Engineer: Which surface of the target does the binder cover?

Analyst: A mostly helical face of Csm2, a CRISPR system Cms protein from Bacillota. Two binder helices lie across small and hydrophobic side chains interspersed with arginines. All structures and binding effects here are computational predictions, with no experimental measurements behind them.

Engineer: The target sequence is: MKTINETNYVDKAEKAIRSLRDKAEQQRKGRGELKIVTTSKIRNLLAMTADIYNQVLRCQKDSLDEKLKGRMEYLRVRFMYECGRDDKDKLVTNFVNEAQILDVLKEINGSKKNYILFSRYMEALIAFHKYYGGKD

The starting minibinder, our first baseline, is: QKLSLEEEIDAAMQALYALAQKFNEVFEEGFEKIAAVAGNEEEAKAVKKEVGDKLDEIDEMMEIANRAIDKKEEELNQ

Predicted starting complex, target first:
């Protein structure tokens, strides 16, 4: 995968969350609450990947079958749907863009190994989001 | 104690995953239904509303599960 790999995905996840928080702070300019995607929303996004993940783990080959490839296309559409629902403050959109999630999903390219890496990246994103959100 | 809270969080996470699976099923079936009636604006509008209403109901249940998870995780970290 080009956007993330097995050795940098944790650092990339941390960097994405820190950048997301820095940009949200700049937009707030010290007024009101920090407008950033909630942990619950990220958890929902991760939860919808888990059903597909269990099916991927059962595959014997790295090249995923057409049914699973189709489900991954629905997953891409689902992420865009979630972005569209958050139309006022763009909280989900900003998260998806900072983490480059649509690029990562496209780069899975029907590979079991790449889907597993994507799942680990999502877990890292929520972990850093909780860590930095809890510090304040 | 602490182990009991972790078991409660795990149960709430399992409920969330089941709701997410249901959401995926409704979403994927809805996408196929909308594509099947793409040439009929009235039918497409009706299908979009039906699917959207079902997704909203699941979202409300997922929101409840998320609040329970957040509350129990906060208790665990104290």
């Amino acid at each position: 995968m080009k956007t993330i790999n097995e050795t940098n995905y944790v650092d990339k996840a941390e960097k994405a969350i820190r950048s997301l928080r820095d940009k949200a702070e700049q937009q707030r300019k010290g007024r009101g609450e920090l407008k950033i995607v909630t942990t619950s929303k990220i958890r929902n996004l991760l939860a919808m990947t888990a059903d597909i993940y269990n099916q991927v783990l059962r595959c014997q080959k790295d090249s995923l079958d057409e049914k699973l490839k189709g489900r991954m296309e629905y997953l891409r559409v689902r992420f865009m749907y979630e972005c569209g629902r958050d139309d006022k403050d763009k909280l989900v959109t900003n998260f998806v863009n900072e983490a480059q999630i649509l690029d990562v999903l496209k780069e899975i390219n029907g590979s079991k190994k790449n889907y597993i890496l994507f799942s680990r990246y999502m877990e890292a994103l929520i972990a850093f989001h909780k860590y930095y959100g809890g510090k304040d | 104690q602490k182990l009991s809270l972790e078991e409660e969080i795990d149960a709430a996470m399992q409920a969330l995953y089941a709701l997410a699976q249901k959401f995926n099923e409704v979403f994927e079936e809805g996408f196929e239904k909308i594509a099947a009636v793409a040439g009929n604006e009235e039918e497409a509008k009706a299908v979009k509303k039906e699917v959207g209403d079902k997704l909203d109901e699941i979202d409300e249940m997922m929101e409840i599960a998320n609040r329970a998870i957040d509350k129990k995780e906060e208790e665990l970290n104290q």

What happens with F31A, D59Q and E73K together? The binder's Phe31 rests against the target's Tyr74 and Val77, its Asp59 pairs with Arg85, and its Glu73 with Arg43 and Lys130.

Analyst: Predicted affinity falls sharply, and no reliable pose emerges. Losing a hydrophobic contact and two acidic partners for basic residues could all contribute, but their effects can't be separated.

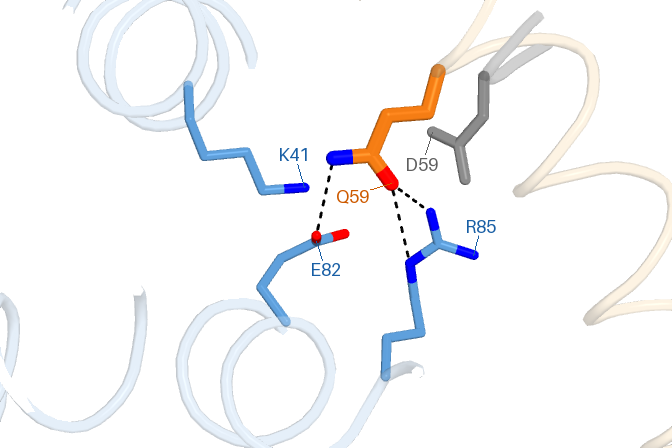
D59Q near the target's Lys41, Glu82 and Arg85, with the old side chain gray, the new one orange and target residues blue. Throughout, dashed lines are the polar contacts of just the one model drawn; the text follows the consensus of the predictions, so the two can differ.

Engineer: What about N24M? The binder's Asn24 hydrogen-bonds to the target's Arg78 and the backbone of Met48.

Analyst: The modelled interaction gets weaker. Methionine touches the target's Met48, Tyr74 and Arg78. Elsewhere, the binder's Met62 reaches Met48, while its Phe31 loses Val77. With these neighbors, the new packing apparently doesn't repay the lost hydrogen bonds.

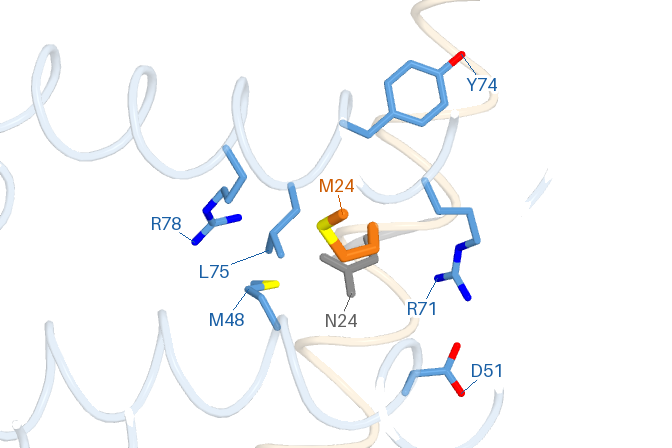
N24M among the target's Met48, Tyr74 and Arg78.

Engineer: On the second helix, Asn66 touches the target's Ser40 and hydrogen-bonds to Arg43 and Asn44. How does N66A fare?

Analyst: Predicted binding is reduced. Alanine keeps only Ser40, and the binder's Met13 loses Arg43. New links from the binder's Asp59 to Lys41 and Glu63 to Asn44 don't seem to replace the amide's hydrogen bonds.

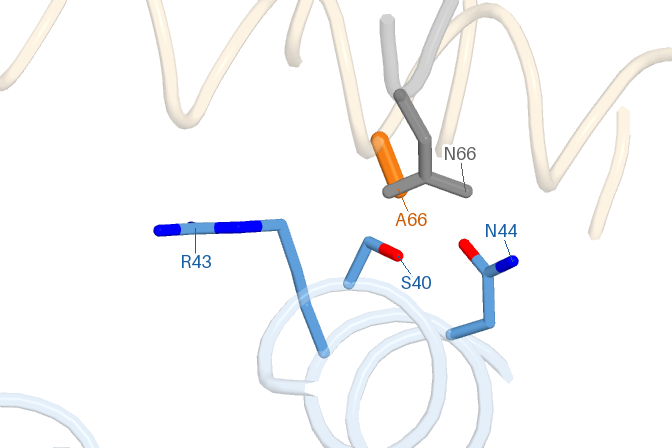
N66A beside the target's Ser40, Arg43 and Asn44.

Engineer: And E74K? The binder's Glu74 has no steady contact with the target.

Analyst: Predicted binding is essentially unchanged, so the baseline stays. Lysine only grazes the target's Asp136, probably too peripheral a contact for the charge to matter.

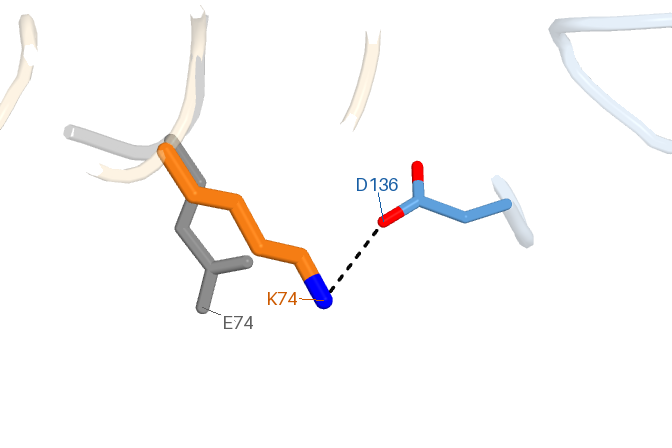
E74K near the target's Asp136.

Engineer: The binder's Ala20 sits against the target's Ala47. What does A20L do?

Analyst: It is strongly disfavored by the calculation, with no dependable placement of the binder. Two facing alanines let helices approach closely, so leucine probably lacks room.

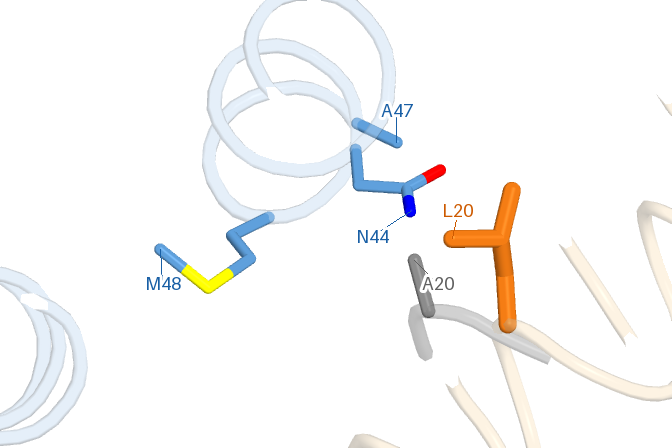
A20L facing the target's Asn44, Ala47 and Met48.

Engineer: Take Q21K, N24Q and F31I together. Gln21 touches the target's Asp51, Asn24 bonds to Met48 and Arg78, and Phe31 meets Tyr74 and Val77.

Analyst: Predicted affinity rises, and this design becomes the baseline. Lys21 adds a salt bridge to Asp51. Gln24 gives up the Met48 backbone bond but lies along Arg78 and still bonds to it, while Ile31 keeps both hydrophobic partners. The new charge pair is a plausible contributor, though no change is isolated.

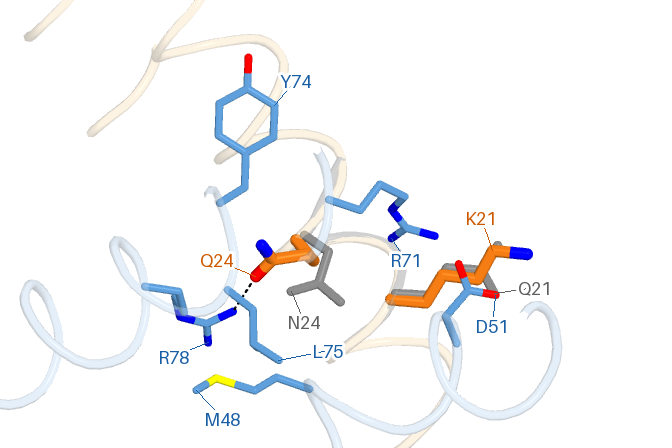
N24Q and Q21K near the target's Met48, Asp51 and Arg78.

Engineer: How about F27I, I31R and I69Q? Phe27 lies against the target's Val77, Arg78 and Tyr81, Ile31 against Tyr74 and Val77, and Ile69 against Arg43.

Analyst: That design is expected to be a much weaker binder, and its pose is uncertain. It removes an aromatic ring and makes two hydrophobic contacts polar or charged, any of which might be responsible.

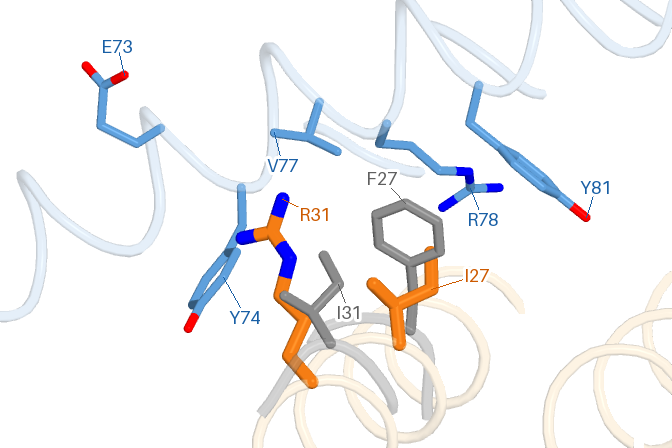
F27I and I31R, laid onto the baseline's pose, by the target's Tyr74, Val77, Arg78 and Tyr81.

Engineer: What does A20F do at the contact with the target's Ala47?

Analyst: Predicted binding is greatly reduced, and the complex can't be modelled with confidence. As with leucine, the likely problem is bulk in a narrow gap.

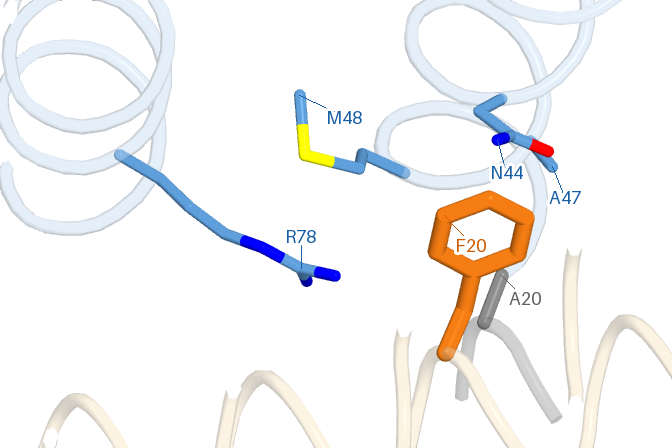
A20F facing the target's Asn44, Ala47 and Met48.

Engineer: The binder's Glu28 forms a salt bridge with the target's Arg71 and leans on Tyr74. What about E28D?

Analyst: The modelled interaction gets far weaker, leaving no trustworthy pose. Aspartate keeps the charge but is one carbon shorter, so it may not reach Arg71 or cover Tyr74. It also suits a helix less well.

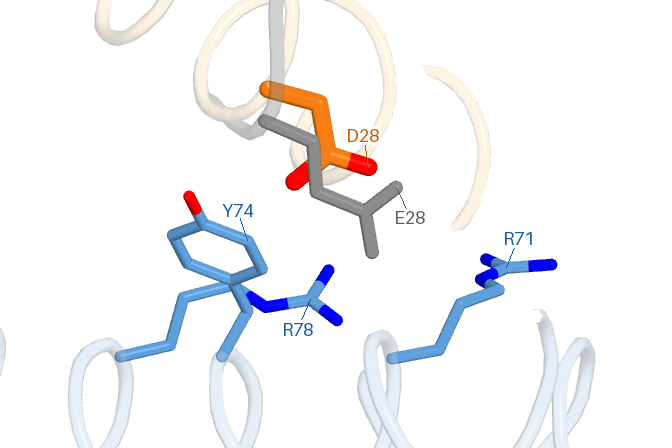
E28D near the target's Arg71, Tyr74 and Arg78.

Engineer: Consider Y17A, I31V and E32Y. In this baseline, Tyr17 covers the target's Ala47 and Ala50, Ile31 meets Tyr74 and Val77, and Glu32 touches and hydrogen-bonds to Tyr74.

Analyst: Predicted affinity drops steeply, without a clear binding arrangement. Two side chains shrink and a hydrogen-bonding acid becomes a bulky ring. Lost packing and crowding are both possible causes.

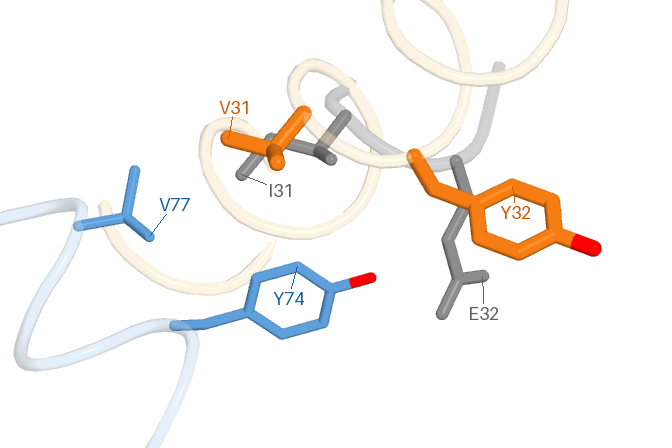
I31V and E32Y beside the target's Tyr74 and Val77.

Engineer: The binder's Phe23 lies against the target's Arg78. How does F23N come out?

Analyst: It is favored by the calculation and joins the baseline. Asn23 hydrogen-bonds to Arg78, while the binder's Ala20 gains contact with Met48 and its Leu55 with Tyr81. The smaller polar side chain may suit the arginine's tip and let the helices settle closer.

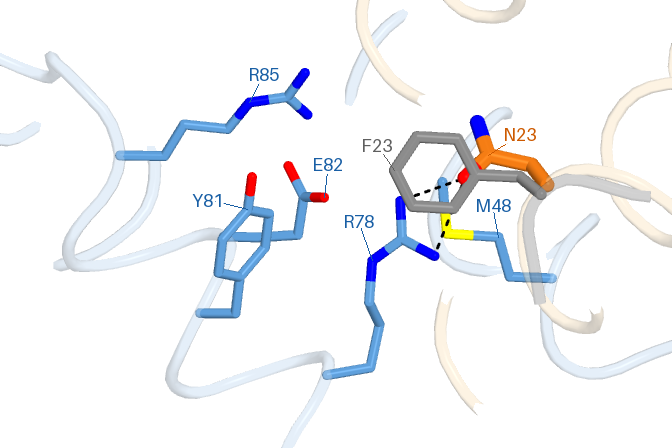
F23N near the target's Met48, Arg78 and Tyr81.

Engineer: What about A20F, Q24M and E63D? Ala20 now touches the target's Ala47 and Met48, Gln24 lies along and bonds to Arg78, and Glu63 has no steady partner.

Analyst: The combination is heavily disfavored by the calculation, and no convincing pose appears. A20F had that effect alone, so it is the likely cause, which says little about the other two.

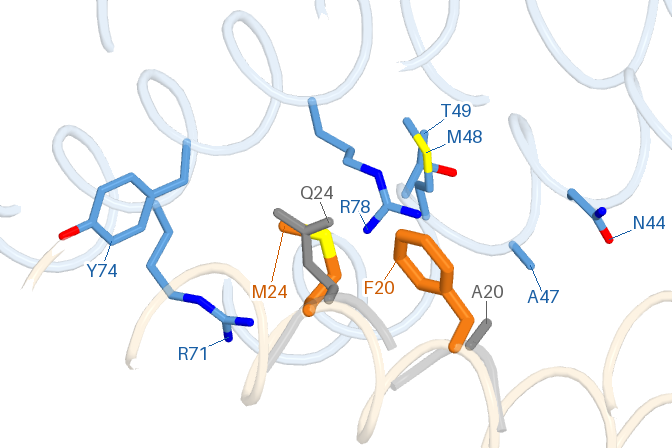
A20F and Q24M near the target's Ala47, Met48, Tyr74 and Arg78.

Engineer: The binder's Met62 rests against the target's Asn44. What does M62A do?

Analyst: Predicted affinity falls a long way, and the binder's position becomes uncertain. That one contact hardly explains so large an effect. Methionine may also fill space that supports the binder's helices.

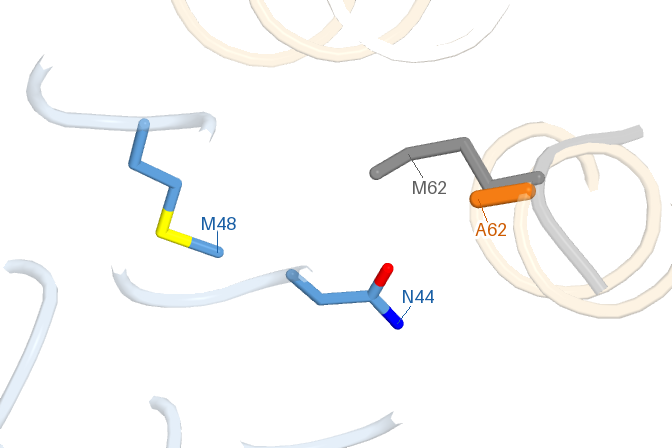
M62A beside the target's Asn44 and Met48.

Engineer: And Q24M alone, replacing the glutamine that touches and bonds to the target's Arg78?

Analyst: This design is expected to be a stronger binder and becomes the baseline. Met24 nestles among the target's Met48, Leu75 and Arg78. Methionine here was disfavored earlier, but it then displaced an asparagine with an extra backbone bond, and binder positions 21, 23 and 31 differed. Asn23 now bonds to Arg78, which may free position 24 for hydrophobic packing.

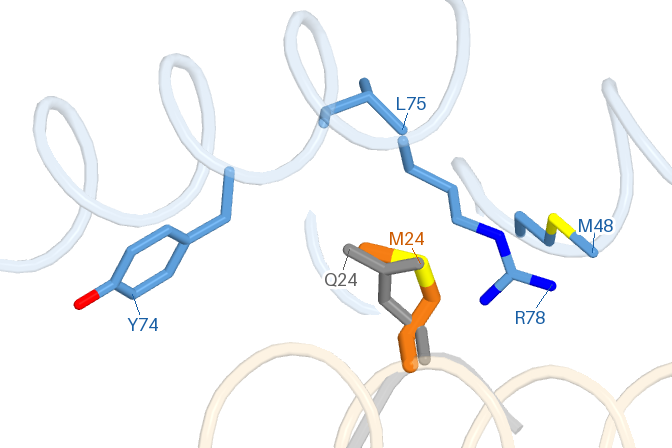
Q24M among the target's Met48, Leu75 and Arg78.

Engineer: How do E32A, V51T and N66Q fare? Glu32 bonds to the target's Tyr74, Val51 has no steady target contact, and Asn66 meets Ser40 and bonds to Arg43 and Asn44.

Analyst: The modelled interaction gets much weaker, with no credible pose. Alanine can't make the side-chain bond to Tyr74, and the longer glutamine may misplace its amide, but the blame can't be assigned.

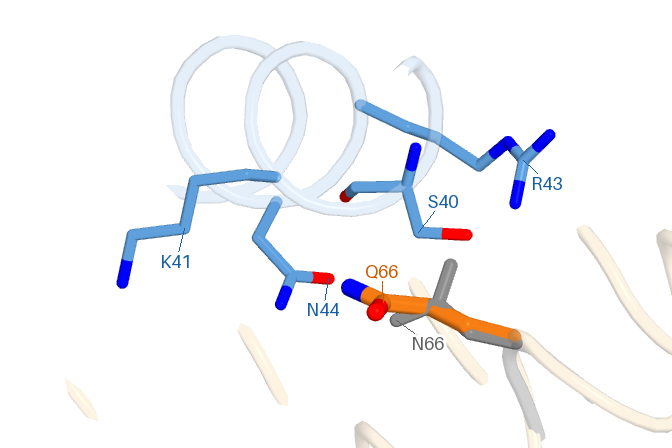
N66Q, laid onto the baseline's pose, beside the target's Ser40, Arg43 and Asn44.

Engineer: What about F27M, replacing the ring that lies against the target's Val77, Arg78 and Tyr81?

Analyst: Predicted binding is sharply reduced. Methionine keeps Arg78 and Tyr81 but loses Val77. The binder's Met24 picks up Tyr74, while its Asp59 comes near the like-charged Glu82. A flexible chain probably fills this site less well than a broad ring.

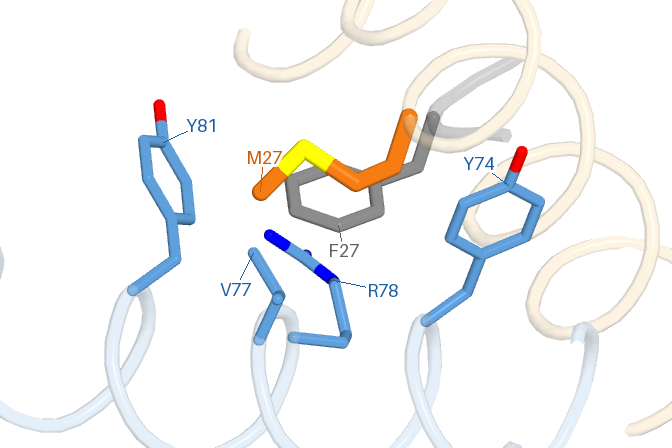
F27M against the target's Val77, Arg78 and Tyr81.

Engineer: Which design is best overall?

Analyst: The one carrying Q21K, F23N, Q24M and F31I. Its predicted binding is greatly improved over the start, and its interface is modelled with confidence.

Its sequence is: QKLSLEEEIDAAMQALYALAKKNMEVFEEGIEKIAAVAGNEEEAKAVKKEVGDKLDEIDEMMEIANRAIDKKEEELNQ

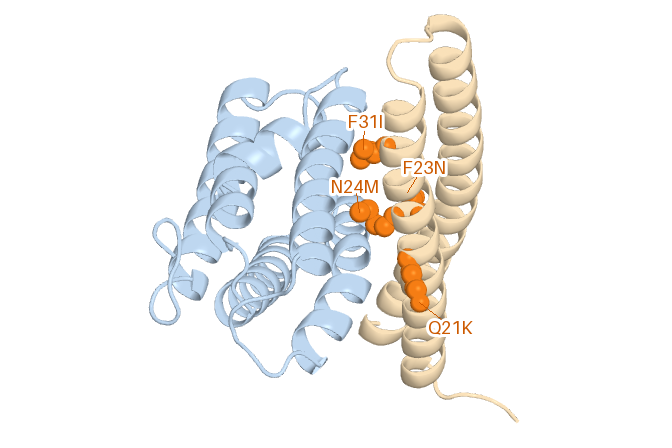
The final complex, with the target pale blue, the binder pale orange and the side chains that differ from the start as orange spheres.

Engineer: So what does this target want from a binder?

Analyst: On the binder's first helix, the predictions favor a small Ala20 against the target's Ala47, an aromatic Phe27 over Val77, Arg78 and Tyr81, and the longer acid, Glu28, reaching Arg71. They favor a polar Asn23 bonding to Arg78 and, in that setting, a hydrophobic Met24 against Met48 and Leu75. Lys21 opposite Asp51 and Ile31 against Tyr74 and Val77 fit too, though they were favored only within a group.

On the second helix, they favor keeping Met62's bulk against the target's Asn44 and Asn66's hydrogen bonds to Arg43 and Asn44. The binder's acidic Asp59, Asp70 and Glu73 complement the target's Arg85, Arg43 and Lys130, though none was changed alone. The predictions argue against bulk at binder position 20, losing the ring at 27, shortening the acid at 28, and trimming 62 or 66 to alanine.